Client: A lysine stands out at this site, contacted by two different binder helices. It belongs to the target, an XRE family transcriptional regulator from Lactiplantibacillus.

The target sequence, possibly a single domain, is: MVERATKELFNEIKHASEADQFMTNMATSFIRTNPAEYLAELIQIKHVTKSQVIRRANLTPSIGYQYFDGKRRPNRARIIALGFGFQLTLTELNTMLKRTGYAVLYAKDEWDALVIFALSQRFDLNRTDELLYQYGLGTITDED

The starting 63-residue minibinder is: NDDYDEARRLESYLLLDRFLQMVARGEADSGLGRAVYDRLLRVGLKYIPRAEIEMDIEIIAAV

The predicted pose of the binder on its target:
Amino acid sequence: MVERATKELFNEIKHASEADQFMTNMATSFIRTNPAEYLAELIQIKHVTKSQVIRRANLTPSIGYQYFDGKRRPNRARIIALGFGFQLTLTELNTMLKRTGYAVLYAKDEWDALVIFALSQRFDLNRTDELLYQYGLGTITDED
Amino acid sequence: NDDYDEARRLESYLLLDRFLQMVARGEADSGLGRAVYDRLLRVGLKYIPRAEIEMDIEIIAAV
Repeated sequence: MVERATKELFNEIKHASEADQFMTNMATSFIRTNPAEYLAELIQIKHVTKSQVIRRANLTPSIGYQYFDGKRRPNRARIIALGFGFQLTLTELNTMLKRTGYAVLYAKDEWDALVIFALSQRFDLNRTDELLYQYGLGTITDED
Repeated sequence: NDDYDEARRLESYLLLDRFLQMVARGEADSGLGRAVYDRLLRVGLKYIPRAEIEMDIEIIAAV
């Protein structure tokens, strides 16, 4: 009884300490994966307007500018859409996915494989969505 | 508050977007284009750096 209570207390302390360290690490990761800051860097590097990227990504202006302002966090499909908006290569898009906290494109996943193929062929987003649709898959534009 | 400031920033970017569309169509020097640009400079500069506006115009005009 007493020994179990003591072990339970040690476990609680260890878990609290581990949780605090975990939350600290996650906070650092969130800072490093801030999508709005990465998007701003891409604007400078690619010499493009936010308007061009938003239109190419099939985003409404309201949602698109909220991504750039940091008021809305894009999900994985929206990051991929933005990658087409910036006209990124596969390597650049996978860097963006990793930096924003998402799984990189994986060639053994059918949806991801079609996106990889589309990037290799220099398709824009609309053509990539047509390819996905032809295979009976959800399109990037409509994916939540 | 942040919601008000976000709304004004969005409106400023929509005004910029409207002007950039006019630049792309060769309509920037029209009477309407000049009016839109004057408004963009008057109310948008609080939220959009002038350098960003000018760079965006150059990018679009070069296409």

How do they meet?

Consultant: That lysine is target K50, which meets Y13 on binder helix 1 and E52 on binder helix 3. Those helices cover a mostly helical patch of the target. Nothing here has been measured, so all structures and effects on binding are a model's predictions. Each candidate is made from, and compared with, the best design so far.

Client: Binder E6, in helix 1, hydrogen-bonds to target Q66 and rests against target K71. What does E to A at position 6 do?

Consultant: The swap is predicted to be strongly deleterious. The model finds no reliable binding arrangement, probably because alanine offers neither the reach nor the polar tip of glutamate.

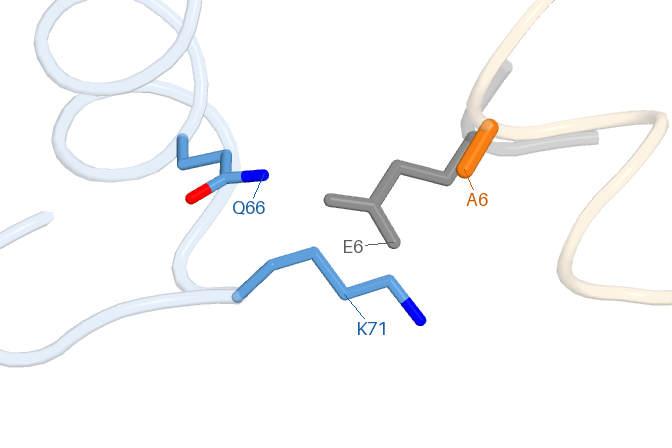
E to A at position 6, overlaid on the earlier pose, with the old side chain gray, the new one orange, and target Q66 and K71 blue. Only one of the repeated predictions is pictured each time, with dashes for its possible hydrogen bonds; some don't hold up in repeat predictions, and the text doesn't count them.

Client: In helix 3, binder E52 forms a salt bridge with target K50. What about E to W at position 52?

Consultant: By the model, this candidate is far less likely to bind. Its placement is uncertain, plausibly because a bulky, uncharged ring cannot replace the charge pair.

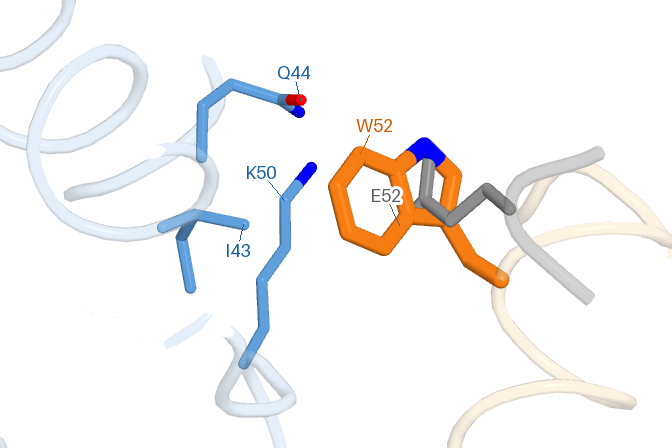
E to W at position 52, with target I43, Q44 and K50.

Client: And E to D at position 6, the glutamate touching target Q66 and K71?

Consultant: That is predicted to be deleterious, though less severely than alanine. No dependable complex emerges. Aspartate keeps the charge but is one carbon shorter, so reach seems to matter.

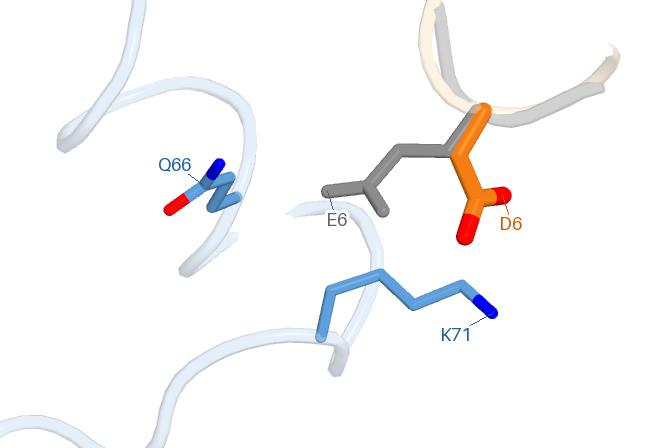
E to D at position 6, overlaid on the earlier pose, with target Q66 and K71.

Client: Binder L20, in helix 1, has no consistent target contact. How does L to F at position 20 fare?

Consultant: Binding becomes much less likely in the model, which cannot place the binder with confidence. The contacts do not explain this, although the larger ring might disturb the binder's own packing.

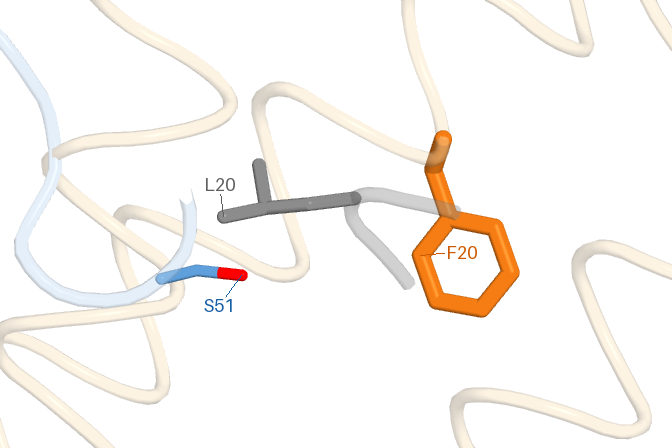
L to F at position 20, overlaid on the earlier pose, with target S51.

Client: Binder Y13 hydrogen-bonds to target K50 and lies against both it and target Y65. What follows from Y to Q at position 13?

Consultant: A strongly deleterious effect is predicted, with no trustworthy docking. Glutamine can form hydrogen bonds, so the missing ingredient may be the ring's breadth and reach.

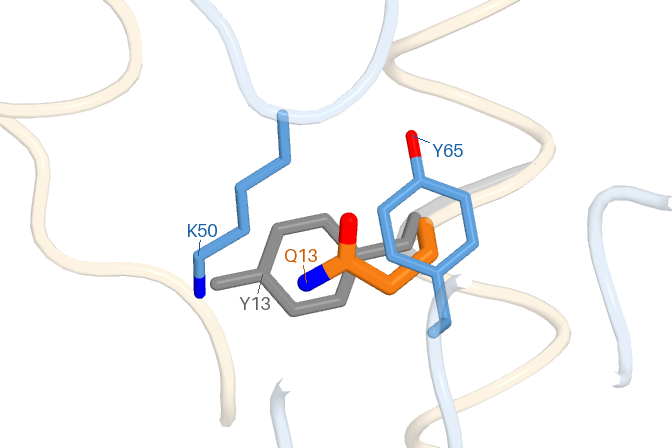
Y to Q at position 13, overlaid on the earlier pose, with target K50 and Y65.

Client: Binder D2, at the start of helix 1, makes no lasting target contact. What about D to A at position 2?

Consultant: It is predicted to be neutral. Alanine does not engage the target either, which probably explains the indifference. The starting sequence remains the best design so far.

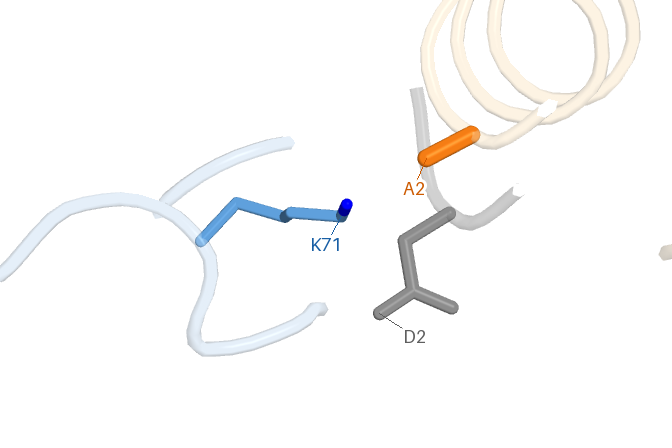
D to A at position 2, with target K71.

Client: Binder M55, in helix 3, leans on H47 in a target loop. What does M to R at position 55 do?

Consultant: This candidate is far more likely to bind, by the model, and becomes the best design so far. The arginine hydrogen-bonds to the backbone of target I43 and V48. Its long side chain ends in several hydrogen-bond donors, which suit backbone carbonyls and may anchor helix 3 as methionine cannot.

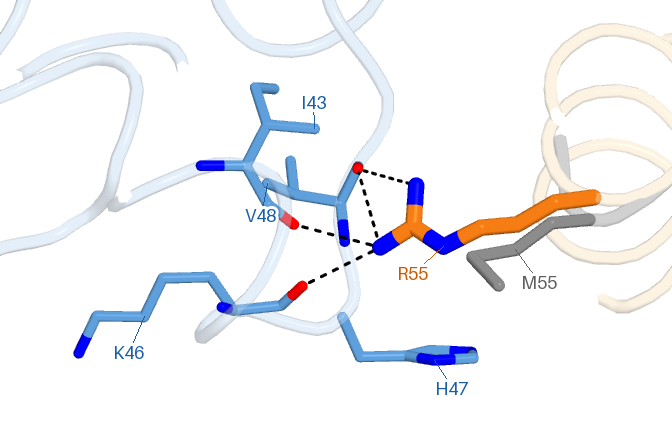
M to R at position 55, with target I43, K46, H47 and V48.

Client: In that design, binder D17 in helix 1 hydrogen-bonds to target S51. What about D to M at position 17?

Consultant: The prediction is strongly deleterious, and the binder has no convincing position. Methionine is a poor hydrogen-bond partner and presumably cannot satisfy the serine hydroxyl.

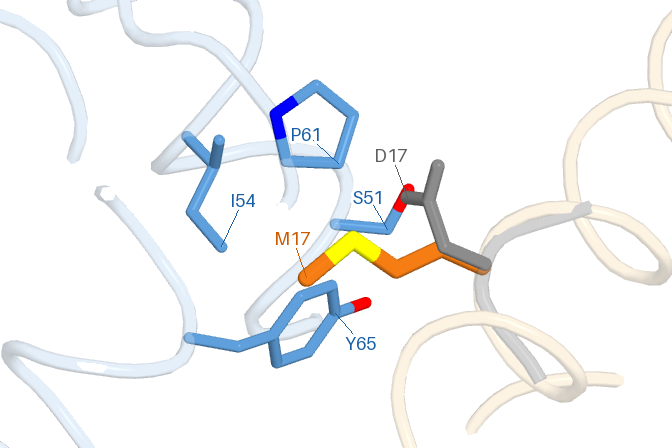
D to M at position 17, overlaid on the earlier pose, with target S51, I54, P61 and Y65.

Client: Binder D56, in helix 3, sits against target T49. How does D to N at position 56 compare?

Consultant: The model makes it far less likely to bind and yields no reliable complex. Asparagine is similar in size, so the negative charge may matter, though the T49 contact alone does not show why.

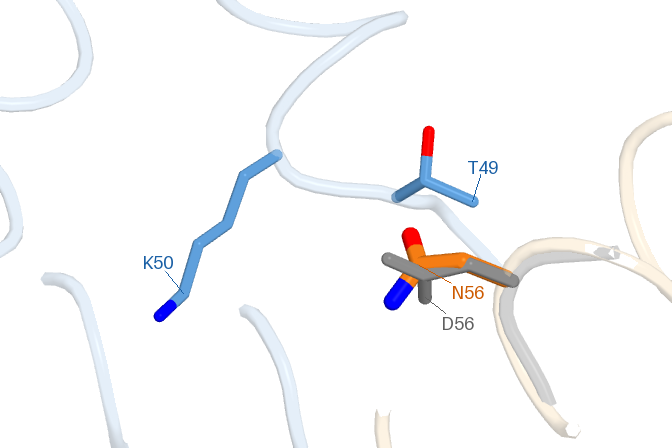
D to N at position 56, overlaid on the earlier pose, with target T49 and K50.

Client: In the best design so far, binder E6 only rests on target K71. What happens with E to K at position 6?

Consultant: It is predicted to be highly deleterious, leaving the docking unresolved. The reversal puts a positive charge beside the target's lysine, so repulsion is a reasonable guess.

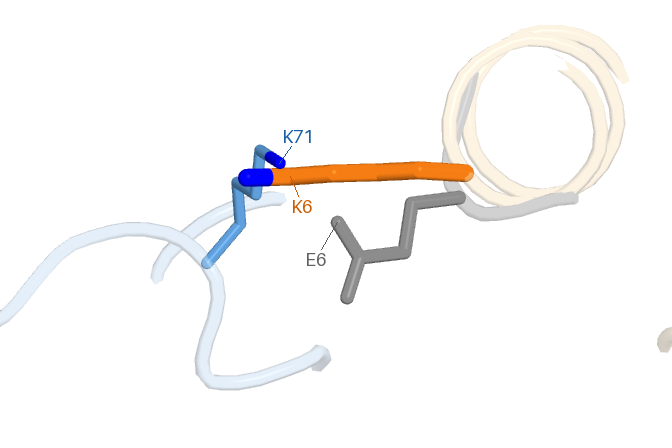
E to K at position 6, overlaid on the earlier pose, with target K71.

Client: Binder R9, in helix 1, makes a salt bridge with target D69. And R to K at position 9?

Consultant: This one is much less likely to bind, by the model, and no arrangement is well supported. Lysine retains the charge, suggesting that the bridge depends on arginine's longer reach or its broad, forked tip.

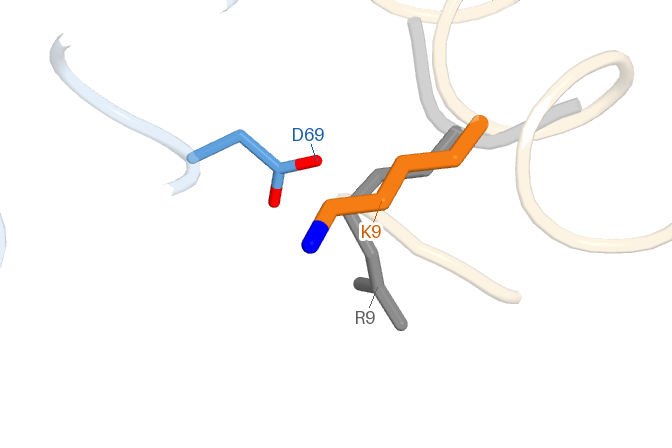
R to K at position 9, overlaid on the earlier pose, with target D69.

Client: Binder V63, in the loop ending the chain, just grazes target Q52. What about V to Q at position 63?

Consultant: The swap is predicted to be beneficial and is carried forward alongside binder R55. The new glutamine hydrogen-bonds to target Q52, apparently because a longer, polar side chain can pair with an amide that valine could only brush.

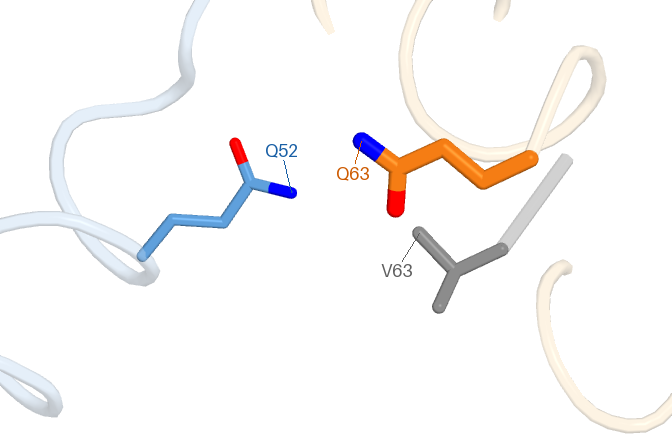
V to Q at position 63, with target Q52.

Client: Binder D56 still sits against target T49. What does D to E at position 56 do?

Consultant: The model predicts a strongly deleterious effect. Glutamate keeps the T49 contact and adds a hydrogen bond to the backbone of target K50, but binder L10 loses its packing against target P61, as does binder Y13 against target K50. The extra length may shift the binder, gaining a local bond at the expense of helix 1.

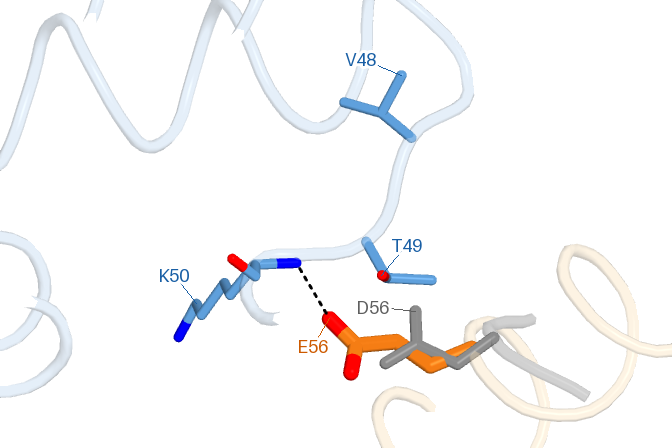
D to E at position 56, with target V48, T49 and K50.

Client: Binder L32, in helix 2, has no regular contact with the target. How does L to A at position 32 fare?

Consultant: By the model, it is more likely to bind, so A32 joins R55 and Q63 in the best design so far. Alanine has no regular target contact either, so the interface does not explain the gain. An effect on how the binder's helices fit together is possible.

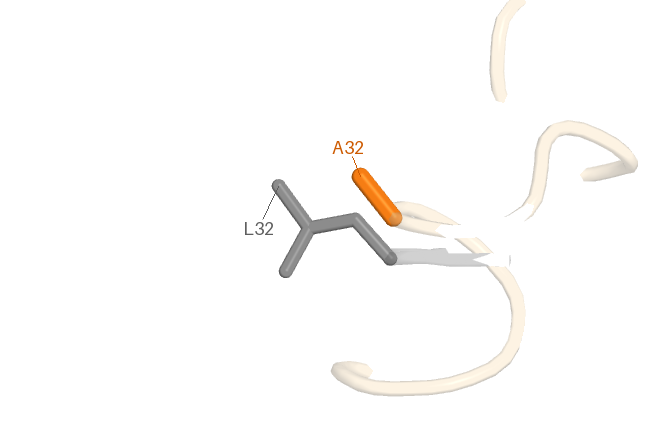
L to A at position 32, with no target residue near enough to draw.

Client: Binder D17 now touches and hydrogen-bonds to target S51, and forms a salt bridge with the target's own R55. What does D to M at position 17 do in this setting?

Consultant: Again it is predicted to be strongly deleterious, with no credible placement. An uncharged, greasy side chain seems a poor match for both the hydroxyl and the arginine.

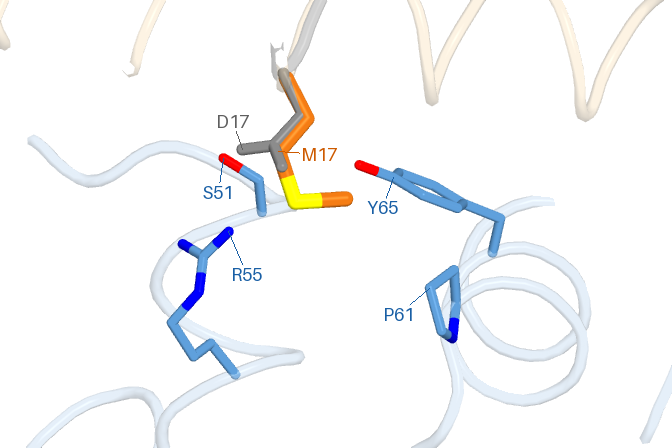
D to M at position 17, overlaid on the earlier pose, with target S51, R55, P61 and Y65.

Client: Binder I60, in helix 3, nestles against target T49 and Q52. What about I to V at position 60?

Consultant: The prediction is neutral, and isoleucine stays. Valine, one carbon smaller, only skims those residues, which suggests that this position tolerates slightly looser packing.

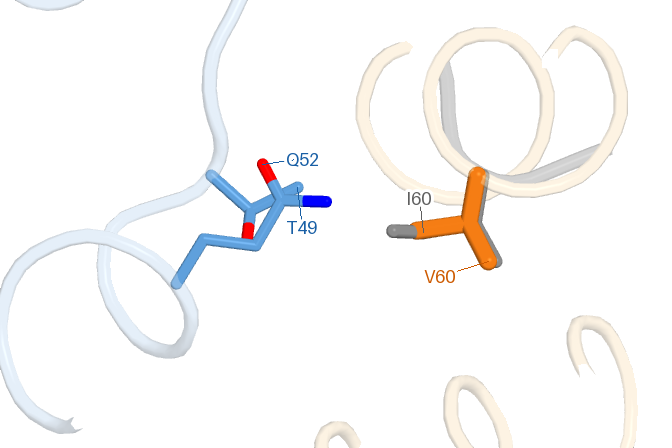
I to V at position 60, with target T49 and Q52.

Client: And Y to V at position 13, where the tyrosine lies against target K50 and Y65 and hydrogen-bonds to that lysine?

Consultant: Modelled binding becomes far less likely, and the binder's position is uncertain. Valine is hydrophobic but short and has no hydroxyl. Together with the glutamine result, this points to a need for a large ring with a polar tip.

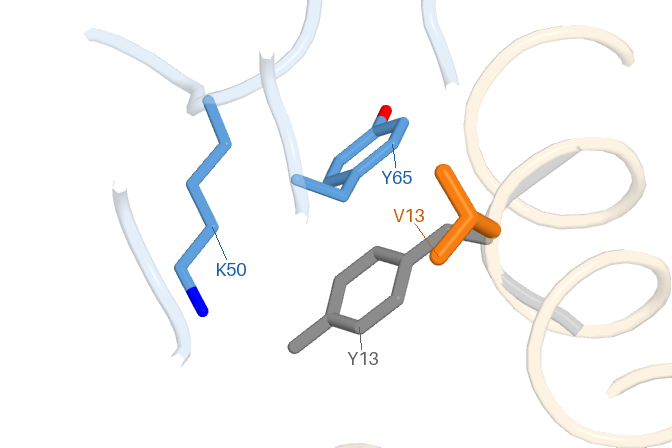
Y to V at position 13, overlaid on the earlier pose, with target K50 and Y65.

Client: What about I to R at position 60, replacing the isoleucine against target T49 and Q52?

Consultant: That is predicted to be highly deleterious. Arginine still touches both, but binder E6 loses its hydrogen bond to target Q66. Since valine is tolerated, the added length or charge may be nudging the whole binder out of register.

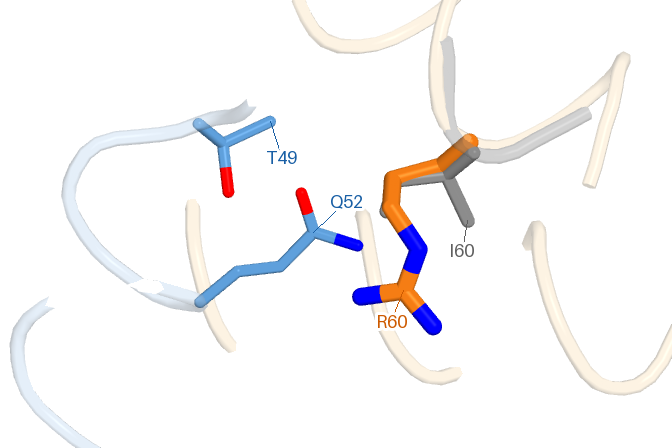
I to R at position 60, with target T49 and Q52.

Client: In the best design so far, binder E6 hydrogen-bonds to target Q66 and rests on target K71. What does E to Q at position 6 do?

Consultant: The candidate is far less likely to bind, by the model. Glutamine stays against K71 but loses the bond to Q66. With alanine, aspartate and lysine also disfavored, the position appears to need both glutamate's length and its negative charge.

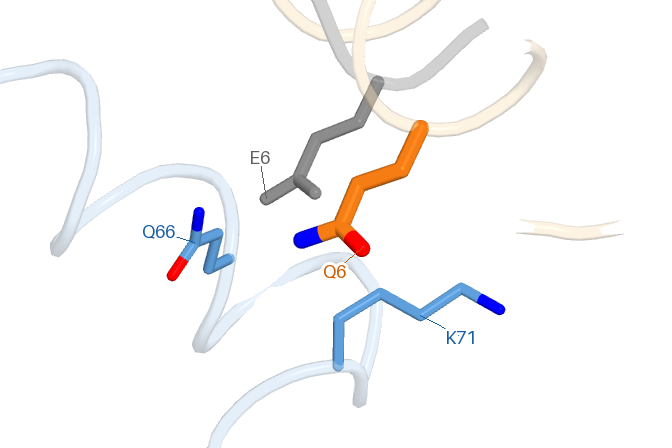
E to Q at position 6, with target Q66 and K71.

Client: Which design ranks highest overall?

Consultant: The one combining M to R at position 55, V to Q at position 63 and L to A at position 32. The model is confident in its interface and rates it far more likely to bind than the start.

Its sequence is: NDDYDEARRLESYLLLDRFLQMVARGEADSGAGRAVYDRLLRVGLKYIPRAEIERDIEIIAAQ

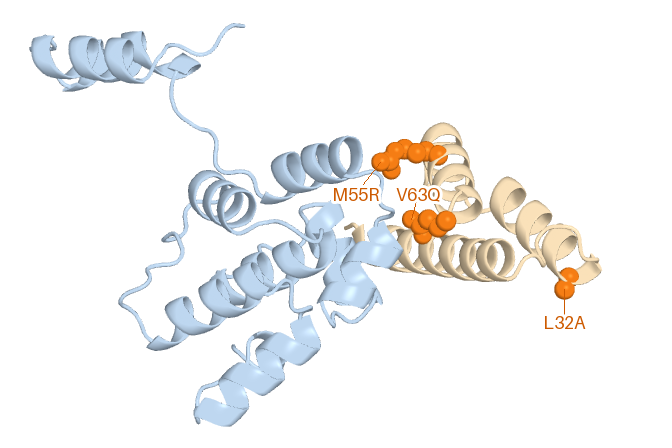
The whole final complex, with the target pale blue, the binder pale orange, and side chains that differ from the start as orange spheres.

Client: So what does this target want from a binder?

Consultant: On binder helix 1, the predictions favor glutamate at 6 for target Q66 and K71, arginine at 9 for target D69, tyrosine at 13 for target K50 and Y65, and aspartate at 17 for target S51 and R55. Binder L10 and L14 cover target P61, though no swap tests them.

On helix 3, they favor glutamate at 52 for target K50, arginine at 55 for the backbone of target I43 and V48, aspartate at 56 against target T49, and a compact hydrophobic residue at 60. Binder I59, also untested, covers the target loop from H47 to T49. Beyond these helices, they favor glutamine at 63 for target Q52 and alanine at 32, away from the interface.

The predictions argue against removing the interface charges, replacing the ring at 13, or adding bulk at 20 or 60. Even conservative swaps at 6, 9 and 56 are disfavored, so side-chain length and shape appear to matter alongside charge.